The starting design is a 93-residue helical minibinder that, as modelled, has no settled position on its target, dTDP-3-amino-3,6-dideoxy-alpha-D-galactopyranose 3-N-acetyltransferase. All structures and outcomes here come from computation, not from experiment.

Target sequence: MNYLCISEDVQLGKDVRLAKFINLYGCAIGDNTKIGAFVEVQKNAVIGRNCKISSHTFICEGVTIEDDVFIGHGVTFVNDTYPRATAADGKLQTEADWKVEPTLIKKGASIGSGATILANVTIGERAIVGAGSVVTRDVLPDTIVAGNPAKIIRKVETEKK

Starting binder: SDEEMAIYILYGILRGELTRLDNLEYYLEAAMEFAKDKPKLYEMIERVREELVKYWENDPEKVKEIQRKYLEELKKYAEENGFEELWRELKNR

A model of the two together, with the target as the first chain:
Amino acid sequence: MNYLCISEDVQLGKDVRLAKFINLYGCAIGDNTKIGAFVEVQKNAVIGRNCKISSHTFICEGVTIEDDVFIGHGVTFVNDTYPRATAADGKLQTEADWKVEPTLIKKGASIGSGATILANVTIGERAIVGAGSVVTRDVLPDTIVAGNPAKIIRKVETEKK
Amino acid sequence: SDEEMAIYILYGILRGELTRLDNLEYYLEAAMEFAKDKPKLYEMIERVREELVKYWENDPEKVKEIQRKYLEELKKYAEENGFEELWRELKNR
């Protein structure tokens, strides 16, 4: 008994570690990646190698996560800029009523717990998104952003000694 | 330093790390603010803004040409103003 909802079309790499209460469908997950409890990964999402996806994180359709990425607890990805519950006719929207807007998390980036990543955002290599941030714009490589809306704070410092 | 941040942001713009026009304009403005006390760098960022914004959504080959042009100019600026180590750091990424 593994308490997993994994669709047959999911591609899992070697040595992927899955905690309990995970919902995966239509996605691909690279080698050695660890997925925490209560994570959902939707169709057409791609997660690279050696990532850590912490518990309660939601990874929506259109999100690509490259290798060596850290995602904290309770991170939310959004793939629709102008969501509505109903279409113009007043009925509940279906999947056909909205467009998927891609988001890319590049190699080595770290996203702090509780952050929200809006649609159509690229988070650059080795960038750091502070916990609780709302990222509305691209984040340059090797920068630290934080806040709501997230703003550049400074560059990631390399060790000097 | 603010000057290092301006160089860093401009380098990212010129290396093609941004996609949306509103992101380009935001980071250009941020770079200019960091460079406000450095007239040569400030003027370079203004020229970059003028040229890139014009072609950003319409002519990706022209955008690449402009980016290459200003990467050389930024390199010279970094060398002349004591930022050789920062430049080497950026190149090795």
């Amino acid at each position: 008994m593994n308490y997993l909802c994994i669709s047959e079309d999911v591609q899992l790499g070697k040595d992927v570690r899955l905690a309990k209460f995970i919902n995966l469908y239509g996605c691909a997950i690279g080698d050695n990646t660890k997925i925490g409890a209560f994570v959902e990964v939707q169709k057409n999402a791609v997660i690279g190698r050696n990532c850590k996806i912490s518990s309660h994180t939601f990874i929506c359709e259109g999100v690509t996560i490259e290798d060596d990425v850290f995602i904290g607890h309770g991170v939310t990805f959004v793939n629709d800029t102008y969501p509505r519950a109903t279409a113009a006719d007043g009925k509940l929207q279906t999947e056909a009523d909205w467009k998927v807007e891609p988001t890319l998390i590049k190699k080595g980036a770290s996203i702090g717990s509780g952050a929200t990543i809006l649609a159509n955002v690229t988070i650059g290599e080795r960038a750091i998104v502070g916990a609780g941030s709302v990222v509305t714009r691209d984040v340059l490589p090797d920068t630290i952003v934080a806040g709501n809306p997230a703003k550049i704070i400074r560059k990631v410092e390399t060790e000097k000694k | 330093s603010d000057e290092e941040m301006a160089i860093y942001i401009l380098y990212g713009i010129l290396r093609g790390e941004l996609t949306r026009l509103d992101n380009l304009e935001y980071y250009l403005e941020a770079a200019m603010e960091f460079a406000k006390d450095k007239p040569k760098l400030y003027e370079m960022i203004e020229r970059v803004r003028e040229e890139l914004v014009k072609y950003w959504e319409n002519d990706p080959e022209k955008v690449k040409e402009i980016q290459r042009k200003y990467l050389e100019e930024l390199k010279k600026y970094a060398e002349e103003n004591g930022f050789e180590e920062l430049w080497r750091e950026l190149k090795n990424r």

Each step alters the best design so far, called the parent sequence, and is compared with it.

We begin with Y8R in helix 1, and the predicted binding verdict is steady. The new arginine lies against target Lys155, where repulsion between like charges may offset any benefit from packing. Tyr8 stays.

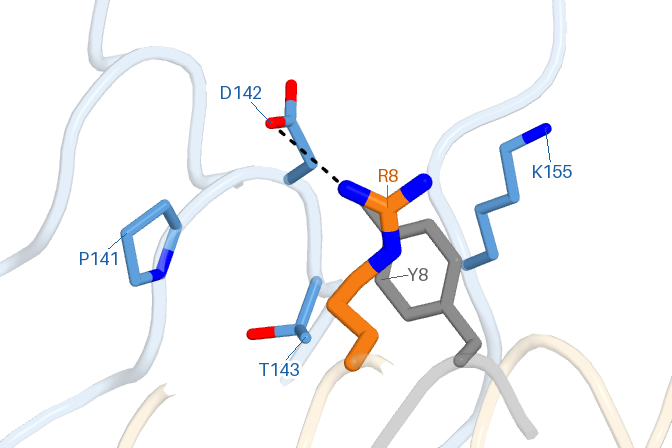
Y8R near target Asp142 and Lys155, with the old side chain gray, the new one orange and target residues blue. Dashes in these pictures mark polar contacts in a single prediction; the text counts only contacts that most of the models share.

L18I, in the loop after helix 1, is a probable wash on the target. The side chain changes its branching but remains hydrophobic, and neither version docks reliably. The parent sequence is unchanged.

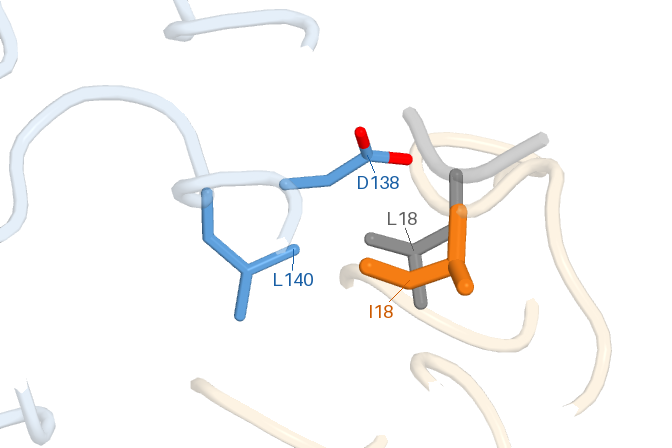
L18I with target Asp138 and Leu140.

In the L18S and N23L variant, predicted recognition of the target is poorer. The loop loses a hydrophobic side chain while helix 2 gains one. With no dependable pose, contacts cannot explain the result, and the pair is dropped.

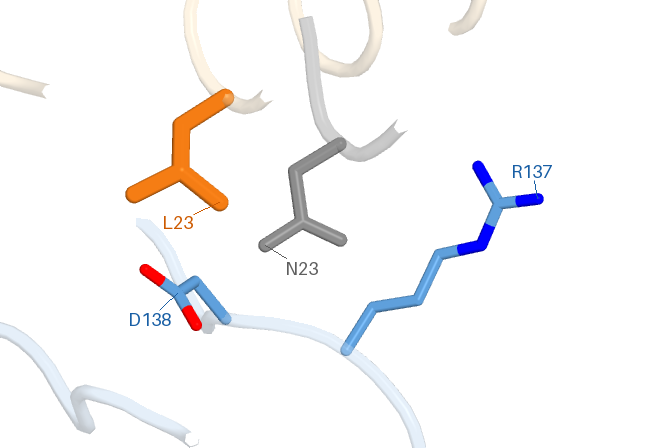
N23L with target Arg137 and Asp138.

For Y26D in helix 2, the computed verdict is worsened binding. A short acid replaces a broad aromatic ring, but the binder's placement remains too uncertain to show a cause. Tyr26 stays.

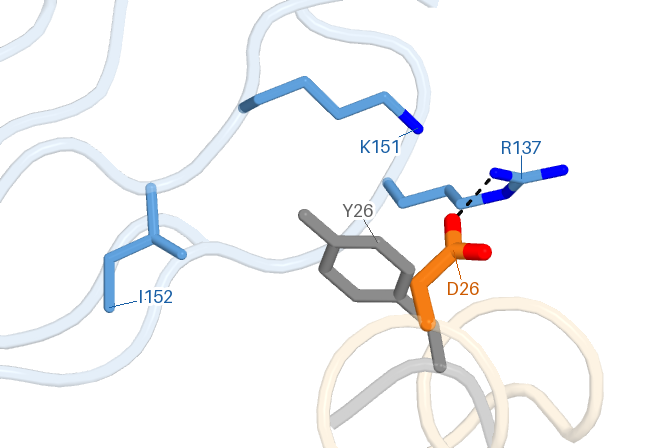
Y26D with target Arg137, Lys151 and Ile152.

R20Y in the loop is a probable impairment. It trades a flexible, positive side chain for a neutral ring, again with no trustworthy contacts to compare, and is set aside.

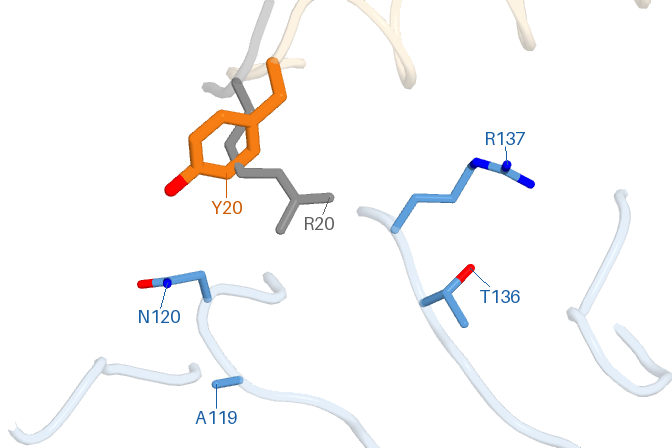
R20Y with target Asn120, Thr136 and Arg137.

With I9M in helix 1 and Y27R in helix 2, modelled recognition is poorer. The complex is still ill defined, and the two effects cannot be separated. Neither replacement is kept.

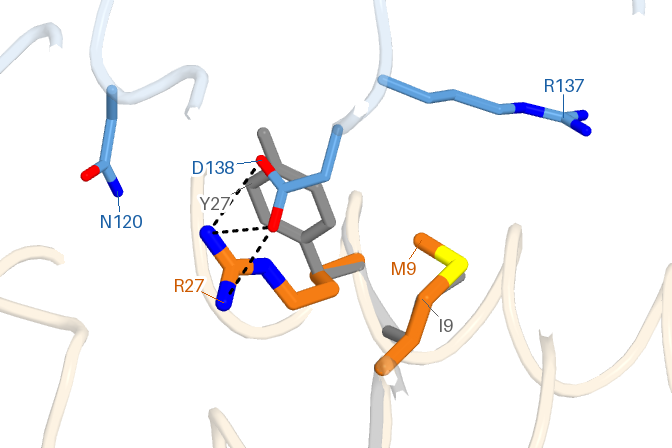
Y27R and I9M, with the old binder overlaid on the new pose and target Asn120, Arg137 and Asp138 drawn.

For N23S in helix 2, the predicted verdict is greatly improved binding. The binder now takes a definite position, with Ser23 resting against target Asp138 and hydrogen bonding to both its backbone and its side chain. A small hydroxyl-bearing residue probably fits where the longer asparagine cannot. This variant becomes the parent sequence.

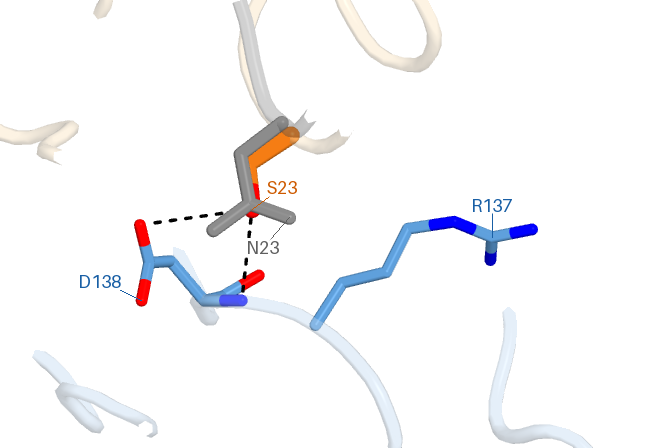
N23S with target Arg137 and Asp138.

Y27M is a probable impairment, and a large one. In the parent sequence, Tyr27 hydrogen bonds to the backbone of target Asp138 and packs against target Leu140. Methionine offers neither hydroxyl nor ring, which may be why the pose becomes uncertain. Tyr27 stays.

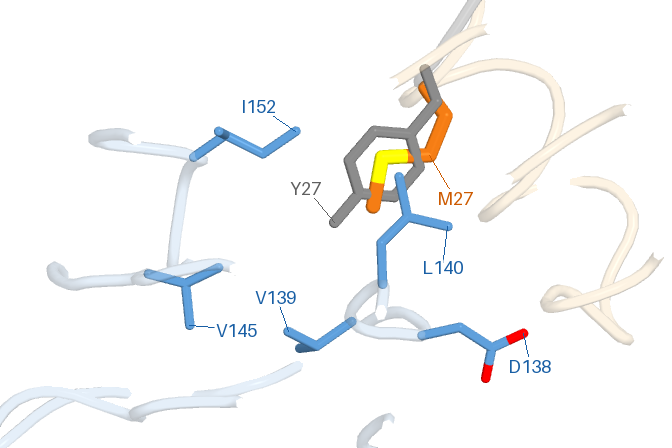
Y27M with target Asp138, Leu140 and Ile152.

In the R20L variant, computed recognition is poorer. Binder Arg20 hydrogen bonds to the backbones of target Asn120 and Thr136. Leucine keeps the packing against Asn120, and its main chain bonds to target Asp138, but that apparently does not repay the lost bonds. Arg20 stays.

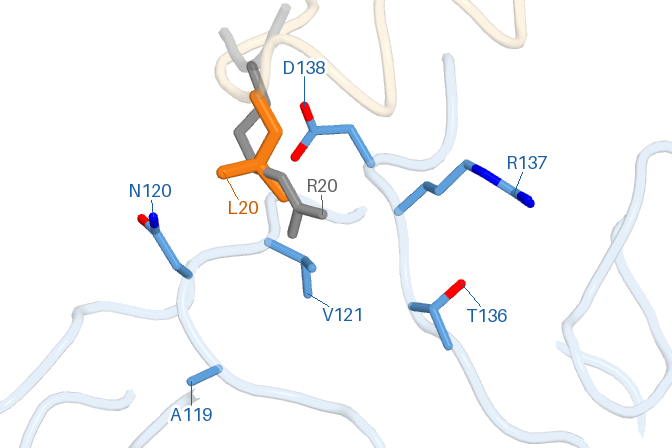
R20L with target Asn120, Thr136 and Asp138.

For G12L in helix 1 with T19D in the loop, the modelled verdict is improved binding. Gly12 only grazes target Leu140, whereas Leu12 settles against both Leu140 and Pro141. Asp19 gives up the hydrogen bonds that Thr19 makes to target Asp138. Nearby, binder Tyr8 loses its bond to the Pro141 backbone and gains packing against target Thr143.

The added hydrophobic contact plausibly outweighs the lost bonds, although neither replacement is tested alone. Both enter the parent sequence.

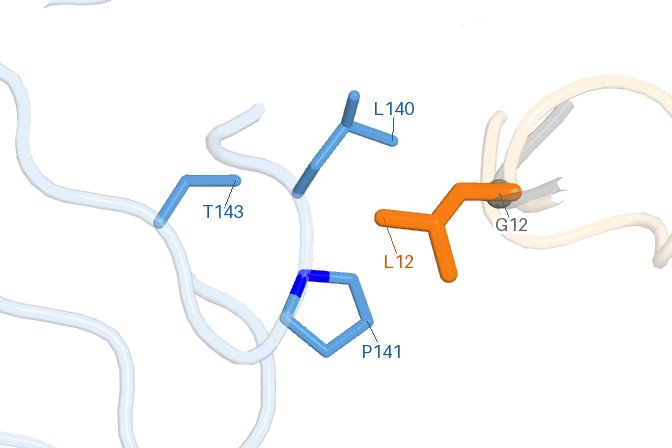
G12L with target Leu140, Pro141 and Thr143.

D22R in helix 2 is a probable impairment. Asp22 scarcely reaches target Arg137, while Arg22 bonds to the backbones of target Asn120 and Thr136. Binder Arg20, however, loses its bond to Thr136 and forms a salt bridge with target Asp138. The two arginines seem to compete for one site, so new contacts need not be a net gain. Asp22 stays.

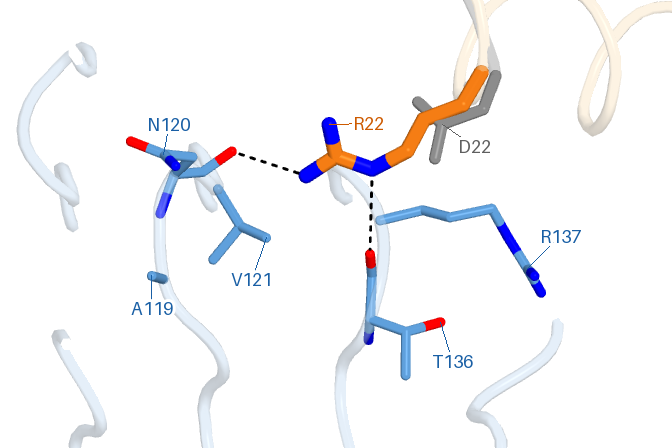
D22R with target Asn120, Thr136 and Arg137.

In the R20S and A30Q variant, predicted recognition is much poorer. Ser20 lacks the arginine's bonds and merely brushes target Asp138, while Gln30 in helix 2 loses alanine's faint contact with target Ile152. Binder Met5 also loses its packing against Ile152, and binder Tyr26 its bond to that residue's backbone. A new salt bridge from binder Asp22 to target Arg137 apparently cannot compensate. The pair is dropped, with neither replacement singled out.

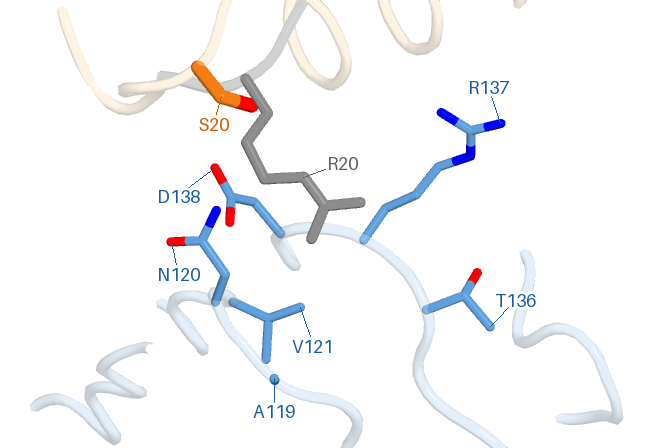
R20S with target Asn120, Thr136 and Asp138.

For S23Y, the computed verdict is greatly worsened binding. Serine's close hydrogen bonding with target Asp138 gives way to a binder with no reliable placement. Tyrosine also has a hydroxyl, so its bulk and reach are the likely problem. Ser23 stays.

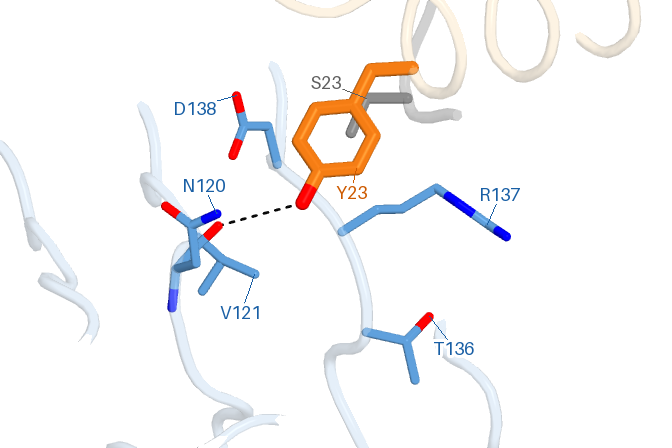
S23Y with target Arg137 and Asp138.

Y8F is a probable improvement on the target. Phenylalanine keeps the ring against target Asp142, Thr143 and Lys155, but loses tyrosine's hydrogen bond to the Asp142 backbone. The contacts alone do not explain the gain; perhaps that bond does not repay the cost of stripping water from the hydroxyl. Phe8 joins the parent sequence.

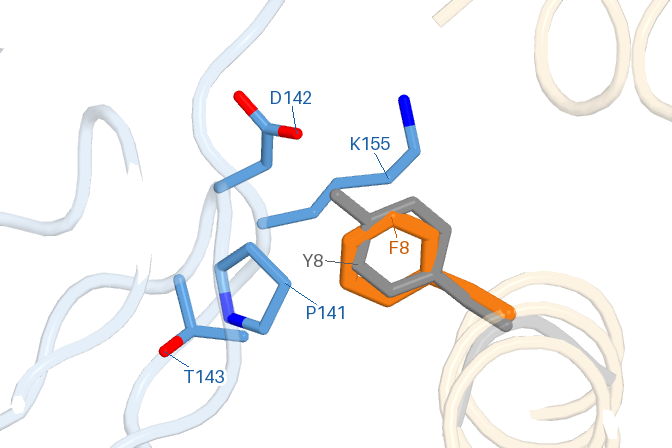
Y8F with target Asp142, Thr143 and Lys155.

With E17K and L18V in the loop, modelled recognition is poorer. Lys17 lies against target Pro141 as glutamate does, but the shorter Val18 nearly loses leucine's contact with target Leu140. Binder Leu12 also comes off Pro141. Looser packing is a reasonable explanation, though the charge reversal may contribute. Neither replacement is kept.

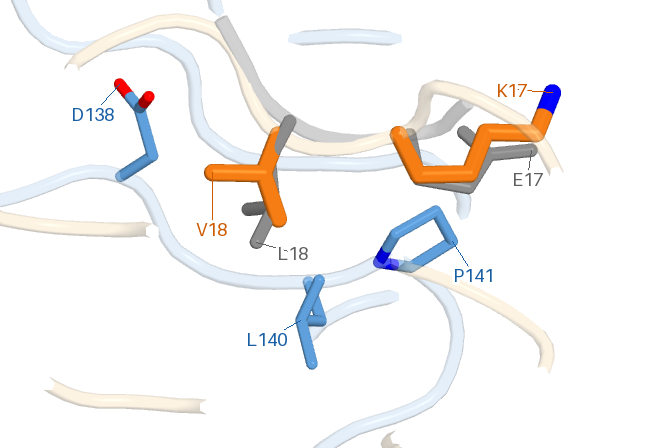
E17K and L18V with target Leu140 and Pro141.

For L12H with S23R, the predicted verdict is greatly worsened binding. A polar ring replaces the leucine that covers target Leu140 and Pro141, and a long, charged side chain replaces the serine bonded to target Asp138. No clear pose remains, and either replacement could be responsible. The parent sequence stands.

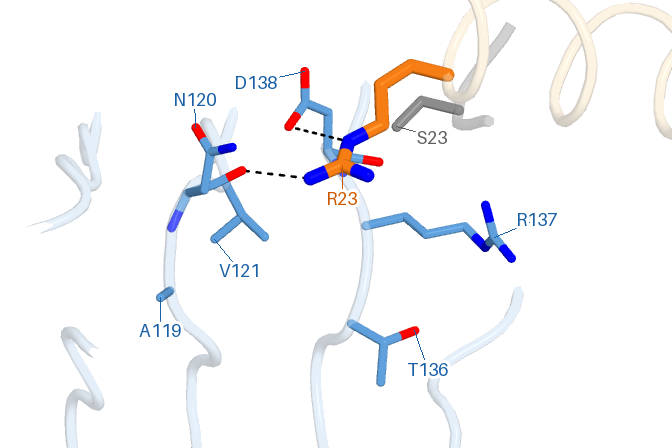
S23R with target Arg137 and Asp138.

R20T with M32K is probably a severe impairment. Thr20 keeps a main-chain bond to target Asp138 but loses the arginine's hold on target Asn120 and Thr136, and binder Tyr26 stops packing against target Ile152. Binder Asp19 and Tyr27 gain contacts with Asp138, and binder Asp22 pairs with target Arg137, apparently to little avail.

Position 32 in helix 2 has no lasting target contact in either form. This points toward R20T as the cause, without excluding an effect of M32K on the fold. Both are dropped.

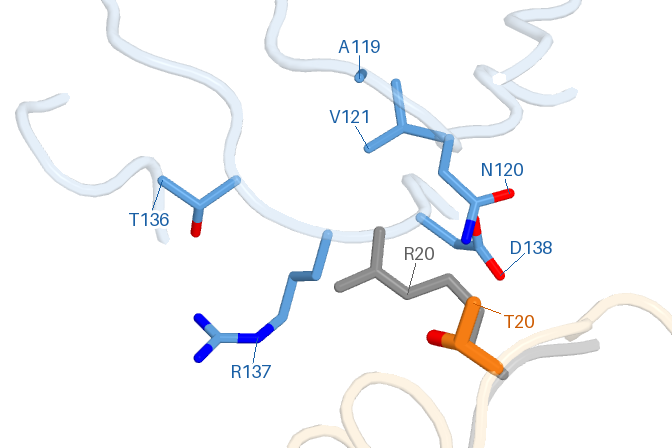
R20T with target Asn120, Thr136 and Asp138.

The best design of the series carries Y8F, G12L, T19D and N23S. It has a well-defined modelled interface and is predicted to bind far better than the start.

Final binder: SDEEMAIFILYLILRGELDRLDSLEYYLEAAMEFAKDKPKLYEMIERVREELVKYWENDPEKVKEIQRKYLEELKKYAEENGFEELWRELKNR

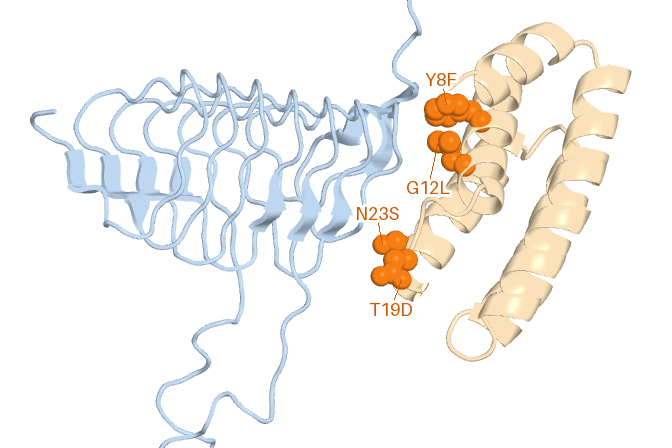
The whole final complex, with the target pale blue, the binder pale orange and side chains that differ from the start as orange spheres.

What does this target want from a binder? The predictions favor hydrogen bonds to its exposed loop backbone. These come from a small serine at binder position 23 and a tyrosine at 27, both directed at target Asp138, and from a long arginine at 20 that reaches target Asn120 and Thr136.

Beside this polar center, they favor hydrophobic packing: leucines at binder positions 12 and 18 over the target's Leu140 and Pro141 patch, and phenylalanine at 8 against target Asp142, Thr143 and Lys155. Binder Met5, Ile9, Tyr26 and Tyr27 gather around target Ile152. Salt bridges from binder Glu85 to target Lys160 and from binder Arg93 to target Asp142 also appear in the model, though no step tests them.

The predictions disfavor bulk at binder position 23, methionine or arginine in variants lacking Tyr27, an acid at 26, and a second arginine at 22. Every variant that replaces Arg20 also ranks lower, even when it picks up new contacts elsewhere.